# Exploring a minibinder for a CopG family protein

The target is a CopG family DNA-binding protein from Maricaulaceae.

Target sequence: MSAPFIAIVHRDAEDVFGAFFPDVPGCYASGSTLDTLLHDAAHALRAHLDALEDFGKPLPAARSLQAVMEDPALDDDRADAFVIVPVSPLARAGKPKRININVDEFALERIDRAARKAGLSRSRFLVESALQATSER

Starting minibinder: SEALLRLESLAVFFYRVLGGELAEEMRERFEEDVGEDVEAAVEAIREIREEFKEERKEEGEDVENNPRDRFVLRFLKRAEKDFEALL

Co-folded model of the target and the binder:
């Protein structure tokens, strides 16, 4: 799981919420309620971090809530904040990838029999079995 | 570029909180005057912030006592710092 980044959340008088992240410069979130703001914050963090990776840039290091509350450089940013809270970036959604593997023909026959018995395609059987093995140790 | 990433995020933010006017002004300035020049981006944000204050004064508003104006100015000031960090 990704480390959470601290969001400094501000609100205007008409229930418009905005947030920024001291440790992720240039990332902003908004919402018409606090709940929608926090949901947008998780998405905004994910999109920003993914873009930094695409540019080949180092990812920012997240500071603790205590460190952000104690940093005098942030005194103005924290002033009148509605709330200051950690936000985890949205978990990445994986896209399907095609891979090539080499498999012994007799091992493959056994795999295919097991897949048919489980009611699964070869690909799904292989993926699910491997993932289950990581859970069972 | 990182400057364009930060501009895009800022523009989306202002589009959501104020509608499109401020967001479009930012995009136009960045397309015409800035490109990927970070120093020019910082100056453009400063100019937008000062123009916002002047327009509100001309409309008879006291920006320091208007919660919406303070909110907008806070995020413009934060954006200025965020672009300066690229220098």
């Amino acid at each position: 799981m990704s480390a959470p980044f601290i969001a400094i959340v501000h609100r205007d008088a008409e229930d418009v919420f905005g947030a920024f992240f001291p440790d992720v410069p240039g990332c902003y979130a908004s919402g018409s309620t606090l709940d929608t703001l926090l949901h947008d914050a998780a998405h905004a963090l994910r999109a920003h971090l993914d873009a930094l990776e695409d540019f080949g840039k180092p990812l920012p290091a997240a500071r603790s809530l205590q460190a952000v509350m104690e940093d005098p450089a942030l005194d103005d940013d924290r002033a009148d904040a509605f709330v200051i809270v950690p936000v985890s970036p949205l978990a990445r959604a994986g896209k399907p990838k095609r891979i090539n593997i080499n498999v012994d023909e007799f091992a493959l026959e056994r795999i295919d029999r097991a897949a048919r018995k489980a009611g699964l395609s070869r690909s799904r059987f292989l993926v699910e079995s491997a993932l289950q093995a990581t859970s069972e140790r | 570029s990182e400057a364009l990433l930060r501009l895009e995020s800022l523009a989306v933010f202002f589009y959501r909180v104020l509608g499109g006017e401020l967001a479009e002004e930012m995009r136009e300035r960045f397309e015409e005057d800035v490109g990927e020049d970070v120093e020019a981006a910082v100056e453009a944000i400063r100019e937008i912030r000062e123009e916002f204050k002047e327009e509100r004064k001309e409309e008879g508003e006291d920006v320091e006592n208007n919660p919406r104006d303070r909110f907008v100015l806070r995020f413009l000031k934060r954006a200025e710092k965020d672009f300066e960090a690229l220098l």

All structures here are predicted, and every verdict on binding comes from scoring those models rather than from measurement.

## 1. Glu84Lys

Q: What does Glu84Lys, a charge reversal in the binder's fourth helix, do to the starting design?

A: It is predicted to be harmless. Neither side chain keeps steady contact with the target, although binder Arg70 loses its salt bridge to target Asp80. The starting design remains the current lead.

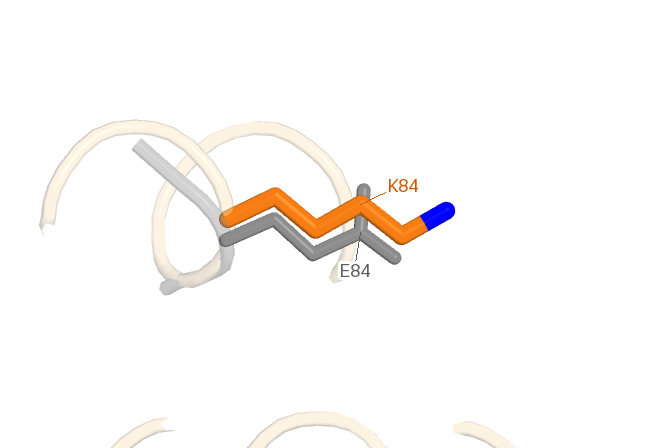
Glu84Lys has no target residue near enough to draw; close-ups show old side chains in gray, new ones in orange and target residues in blue. Each close-up shows one of several predicted models, with close polar atoms joined by dashes; the text follows the consensus of the predictions, so the two can differ.

## 2. Pro67Val and Arg70Lys

Q: How do Pro67Val and Arg70Lys, both in helix 4, fare together?

A: Predicted affinity holds steady, so neither is kept. Valine rests against target Asp12, whereas proline lay against Ala13. Lysine preserves the positive charge and the salt bridge to target Asp80, which may explain the tolerance.

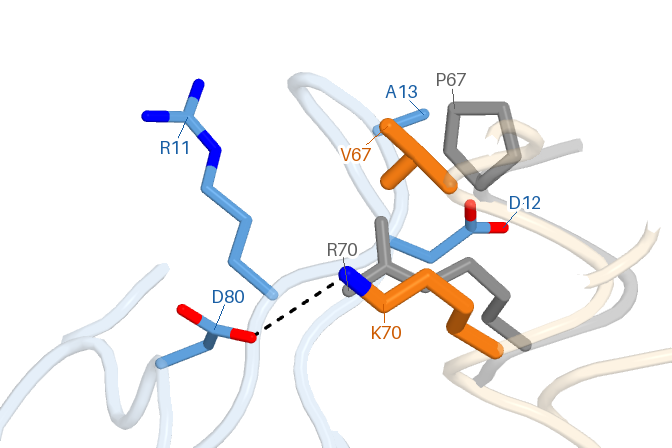
Pro67Val and Arg70Lys beside target Arg11, Asp12, Ala13 and Asp80.

## 3. Ser1Arg and Ser9Arg

Q: What follows from Ser1Arg at the binder's N-terminus and Ser9Arg in helix 1?

A: Predicted affinity falls, and the pair is dropped. Residue 1 only grazes target Phe55 either way. Ser9 hydrogen-bonds to the backbone of target Gly26, while arginine loses that bond and merely brushes its surroundings. A small polar residue probably fits better, though neither change is tested alone.

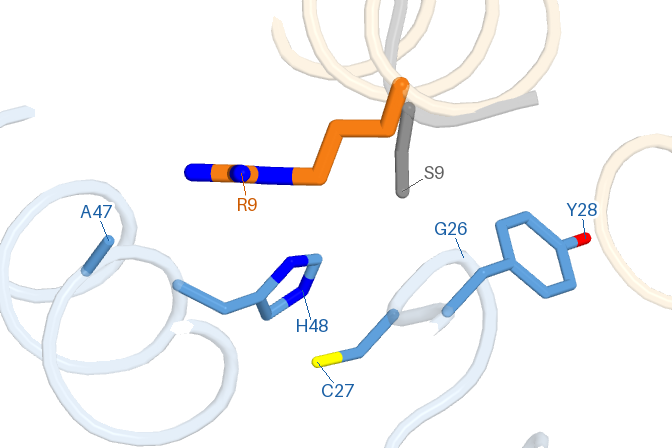
Ser9Arg among target Gly26, Tyr28, Ala47 and His48.

## 4. Arg78Tyr

Q: What happens with Arg78Tyr in helix 4?

A: It is predicted to be very harmful and is discarded. Arginine lies against target Phe20 and forms a salt bridge with Asp77. Tyrosine touches both and hydrogen-bonds to target His10, but has no charge to pair with the aspartate. Binder Arg6 and Arg74 also lose hydrogen bonds. The missing salt bridge is a likely cause.

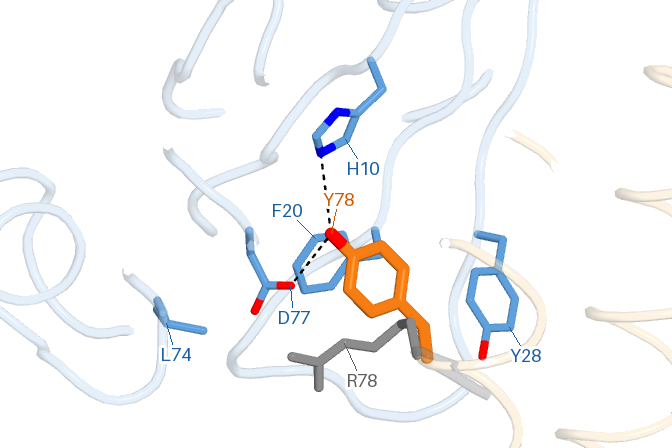
Arg78Tyr with target His10, Phe20 and Asp77.

## 5. Val12Asn and Ala79Gly

Q: How does the binder respond to Val12Asn in helix 1 with Ala79Gly in helix 4?

A: Predicted affinity rises, and this variant becomes the current lead. Residue 12 has no steady target contact in either form, and residue 79 only skims target Tyr28. Binder Arg6 even loses its hydrogen bond to the backbone of target Pro25. The contacts do not explain the gain, and neither change can be credited separately.

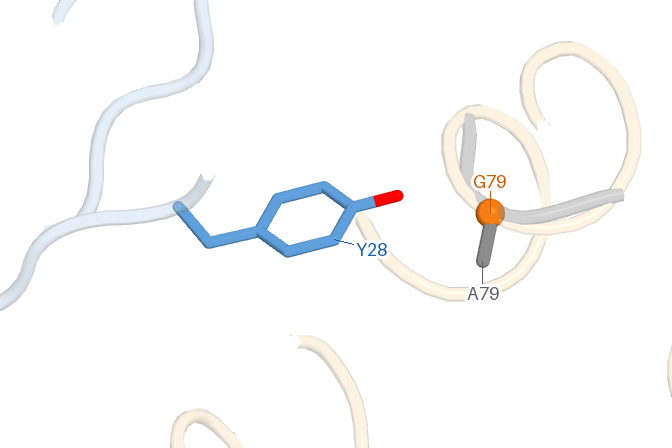
Ala79Gly next to target Tyr28.

## 6. Arg74Lys

Q: Does Arg74Lys in helix 4 make a difference?

A: The variant is level with the current lead by the score and is not adopted. Lysine still leans on target His10 and bonds to the backbone of Asp76 and Ala79, but gives up arginine's hydrogen bonds to His10 and the Asp77 backbone. Those bonds appear dispensable.

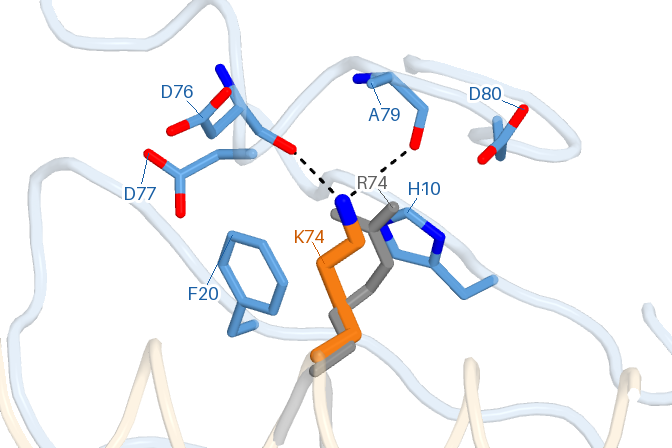
Arg74Lys near target His10, Asp76, Asp77 and Ala79.

## 7. Phe71Gly and Arg78Gly

Q: What comes of Phe71Gly and Arg78Gly, both in helix 4?

A: Predicted affinity falls sharply, and the variant is rejected. The model cannot place this binder reliably, so its contacts are unknown. Phe71 had covered target His10, Arg11, Asp12, Val16, Phe17 and Gly18, while Arg78 had engaged Phe20 and Asp77. Glycine offers no side chain in their place and may also loosen the helix.

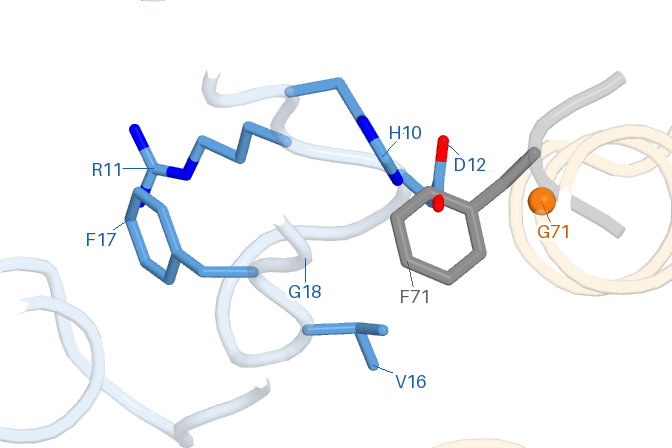
Phe71Gly with target His10 to Asp12 and Val16 to Gly18.

## 8. Ser1Trp and Arg78Met

Q: How does N-terminal Ser1Trp fare alongside Arg78Met?

A: The pair is far inferior by the score and is set aside. Tryptophan reaches target Leu52, Phe55 and Lys57, but binder Glu2 loses Leu52 and binder Leu5 loses Phe55. Methionine keeps contact with target Phe20 without the salt bridge to Asp77. As with tyrosine, the lost charge is a plausible culprit.

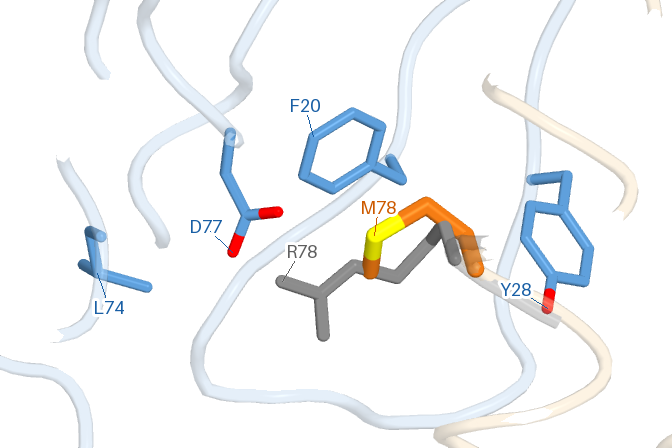
Arg78Met beside target Phe20 and Asp77.

## 9. Glu2Ile and Phe71Met

Q: What is the effect of Glu2Ile in helix 1 with Phe71Met in helix 4?

A: Together they are predicted to be harmful, so the current lead stands. Isoleucine stays against target Lys57 but trades Leu52 for Phe55. Methionine retains much of phenylalanine's patch while missing target Phe17 and Gly18. A flat ring may cover this strand better, although either change could be responsible.

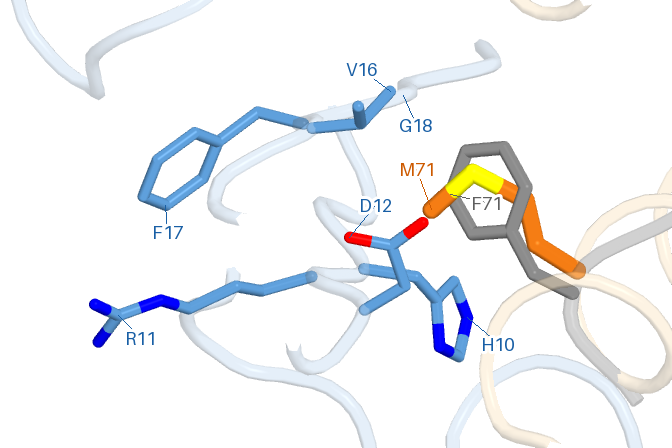
Phe71Met with target His10, Val16, Phe17 and Gly18.

## 10. Arg74Val

Q: What about Arg74Val, which puts a short, nonpolar side chain in helix 4?

A: It is predicted to be harmless, though it is not carried forward. Valine still touches target His10, but all of arginine's hydrogen bonds disappear. As with lysine, binder Phe75 picks up contact with His10. Exposed hydrogen bonds compete with water, which may be why these seem to add so little.

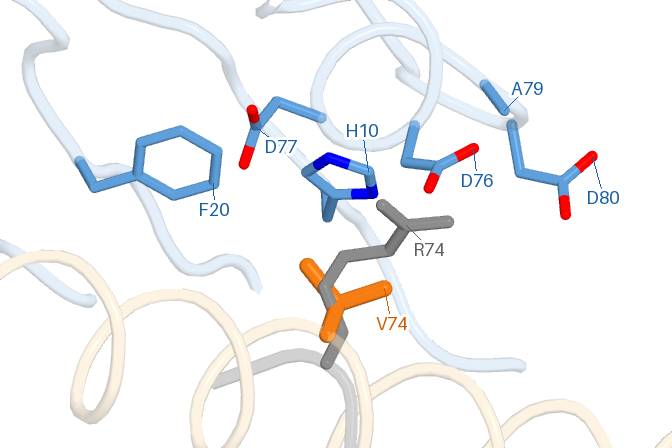
Arg74Val near target His10, Asp76, Asp77 and Ala79.

## 11. Glu2Ala and Leu10His

Q: Where do Glu2Ala and Leu10His, both in helix 1, leave the design?

A: Predicted affinity drops steeply, and neither is retained. Alanine gives up glutamate's contacts with target Leu52 and Lys57 and only grazes Phe55. Histidine meets target Tyr28 as leucine did, but its polar ring may suit that aromatic surface less well. Their separate effects are unknown.

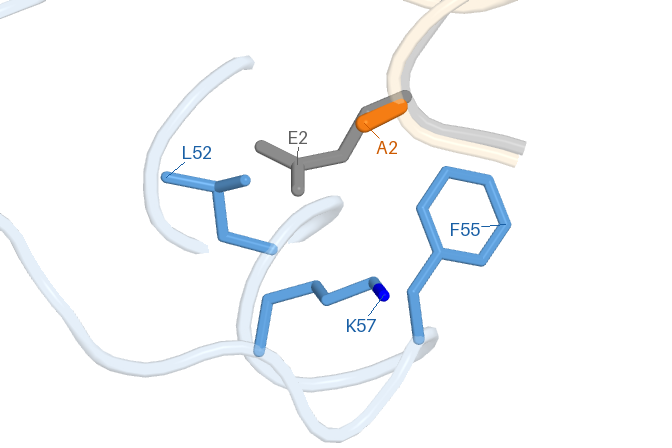
Glu2Ala with target Leu52, Phe55 and Lys57.

## 12. Arg6Tyr

Q: What does Arg6Tyr do in helix 1?

A: It is predicted to be helpful and joins Val12Asn and Ala79Gly in the current lead. Arginine lay against target Pro25 and Gly26. Tyrosine keeps those contacts, reaches target His48 and hydrogen-bonds to the Pro25 backbone. A rigid ring with a polar tip seems well matched to this loop and the neighboring helix.

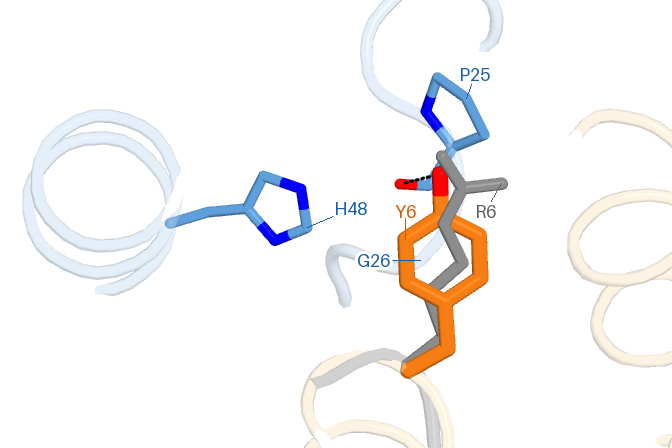
Arg6Tyr among target Pro25, Gly26 and His48.

## 13. Leu10Asp and Arg74Lys

Q: What happens when Leu10Asp in helix 1 accompanies Arg74Lys in helix 4?

A: The combination is predicted to be very harmful and is abandoned. Lysine makes the same contacts as in variant 6, where it was tolerated, so suspicion falls on aspartate. Like leucine, it touches target Tyr28, but shielding a negative charge from water against a ring is probably costly.

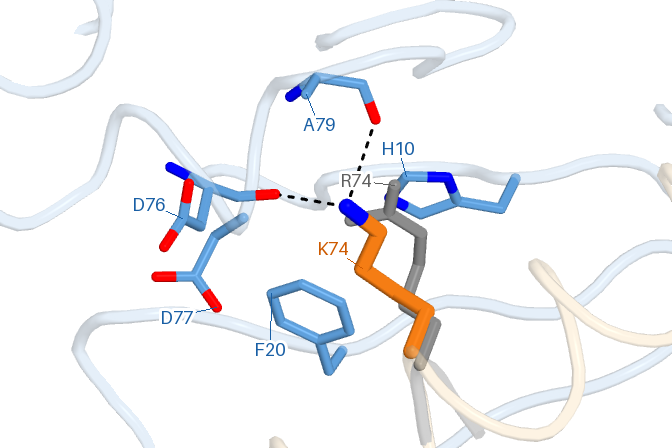
Arg74Lys with target His10, Asp76, Asp77 and Ala79.

## 14. Tyr6Trp and Phe75Ala

Q: How do Tyr6Trp in helix 1 and Phe75Ala in helix 4 compare with the current lead?

A: They are markedly inferior by the score and go no further. Tryptophan stays on target Pro25 and Gly26 but loses His48 and the backbone hydrogen bond. Alanine has no steady contact where phenylalanine covered target Gly18, Ala19, Phe20 and Tyr28. Either loss could matter, and new salt bridges from binder Arg74 evidently do not compensate.

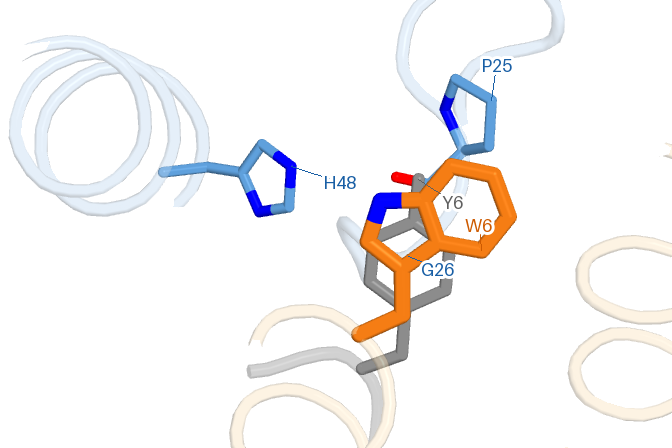
Tyr6Trp beside target Pro25, Gly26 and His48.

## 15. Ser1Tyr and Arg78His

Q: What results from N-terminal Ser1Tyr with Arg78His in helix 4?

A: There is a large fall in predicted affinity, so the current lead stays. Tyrosine settles against target Phe55. Histidine keeps contact with target Phe20 but, being mostly uncharged, replaces the Asp77 salt bridge with a hydrogen bond. Binder Arg74 now pairs with target Asp76 and Asp77, yet apparently cannot stand in for Arg78.

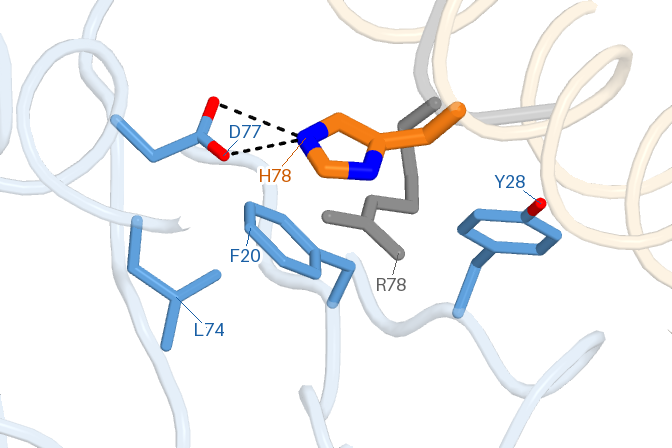
Arg78His near target Phe20 and Asp77.

## 16. Phe13Met and Asp82Trp

Q: What do Phe13Met in helix 1 and Asp82Trp in helix 4 bring?

A: The pair is predicted to be severely harmful and is not kept. No dependable binding position emerges, so only the old contacts can guide us. Phe13 covered target Gly18, Tyr28, Ala29 and Ser30, while Asp82 hydrogen-bonded to target Tyr28 and the Gly26 backbone. Losing the ring, losing those bonds or crowding by tryptophan could each contribute.

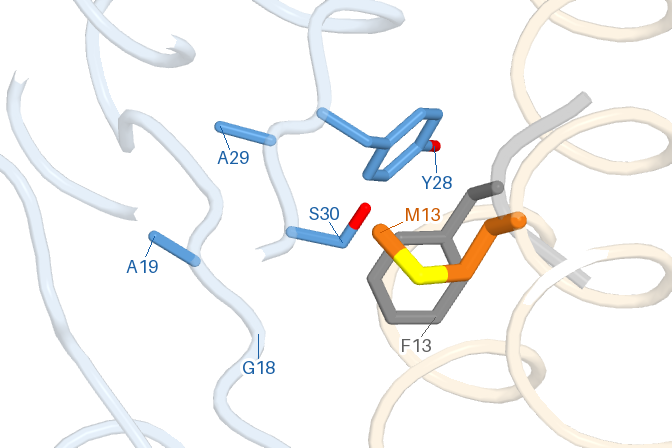
Phe13Met, laid onto the earlier design's pose, with target Gly18, Tyr28, Ala29 and Ser30.

## 17. Ser1Gln and Leu10Val

Q: How does the binder take N-terminal Ser1Gln with Leu10Val in helix 1?

A: Predicted affinity falls a long way, and both are left behind. Glutamine touches target Phe55 more fully than serine did, and valine still meets target Tyr28, so the contacts offer no clear explanation. Valine is shorter than leucine and less favorable in helices, but the change at position 1 may also matter.

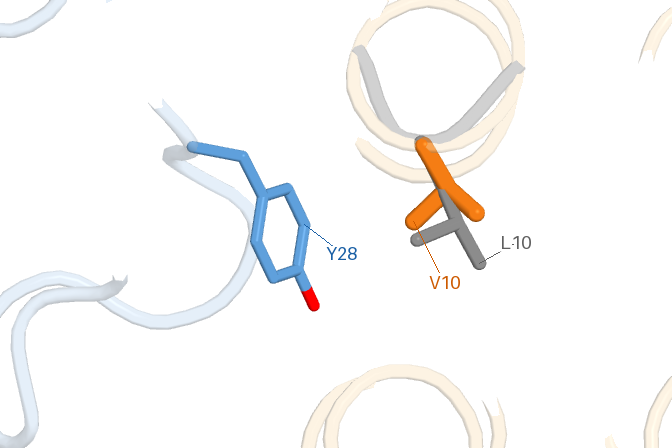
Leu10Val next to target Tyr28.

## What the predictions favor

The best design carries Arg6Tyr, Val12Asn and Ala79Gly. It is far superior to the start by the score, and its interface is modelled with confidence.

Final minibinder: SEALLYLESLANFFYRVLGGELAEEMRERFEEDVGEDVEAAVEAIREIREEFKEERKEEGEDVENNPRDRFVLRFLKRGEKDFEALL

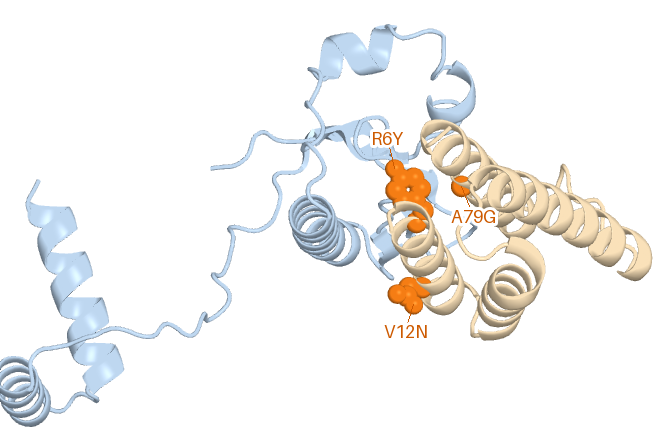
The final complex, with the target in pale blue, the binder in pale orange and side chains that differ from the start as orange spheres.

The predictions favor a binder that engages this target through helices 1 and 4. The clearest preferences come from single changes: tyrosine at binder position 6, against target Pro25, Gly26 and His48, and arginine at 78, lying on target Phe20 and pairing with Asp77. Asn12 and Gly79 are favored as a pair, for reasons that remain unclear.

Paired changes suggest keeping aromatic rings at binder positions 13, 71 and 75 over the target's strands, and leucine at 10 against target Tyr28. They also support small polar Ser9 and Asp82 for hydrogen bonds to the target's Gly26 backbone and, more tentatively, Glu2 beside target Lys57. Binder positions 67, 70, 74 and 84 tolerate the replacements tried.

The models argue against removing the charge at 78, giving up those rings, or putting a polar or shorter residue at 10. Enlarging residue 1 never appears in an improved variant, even when it adds contacts with the target.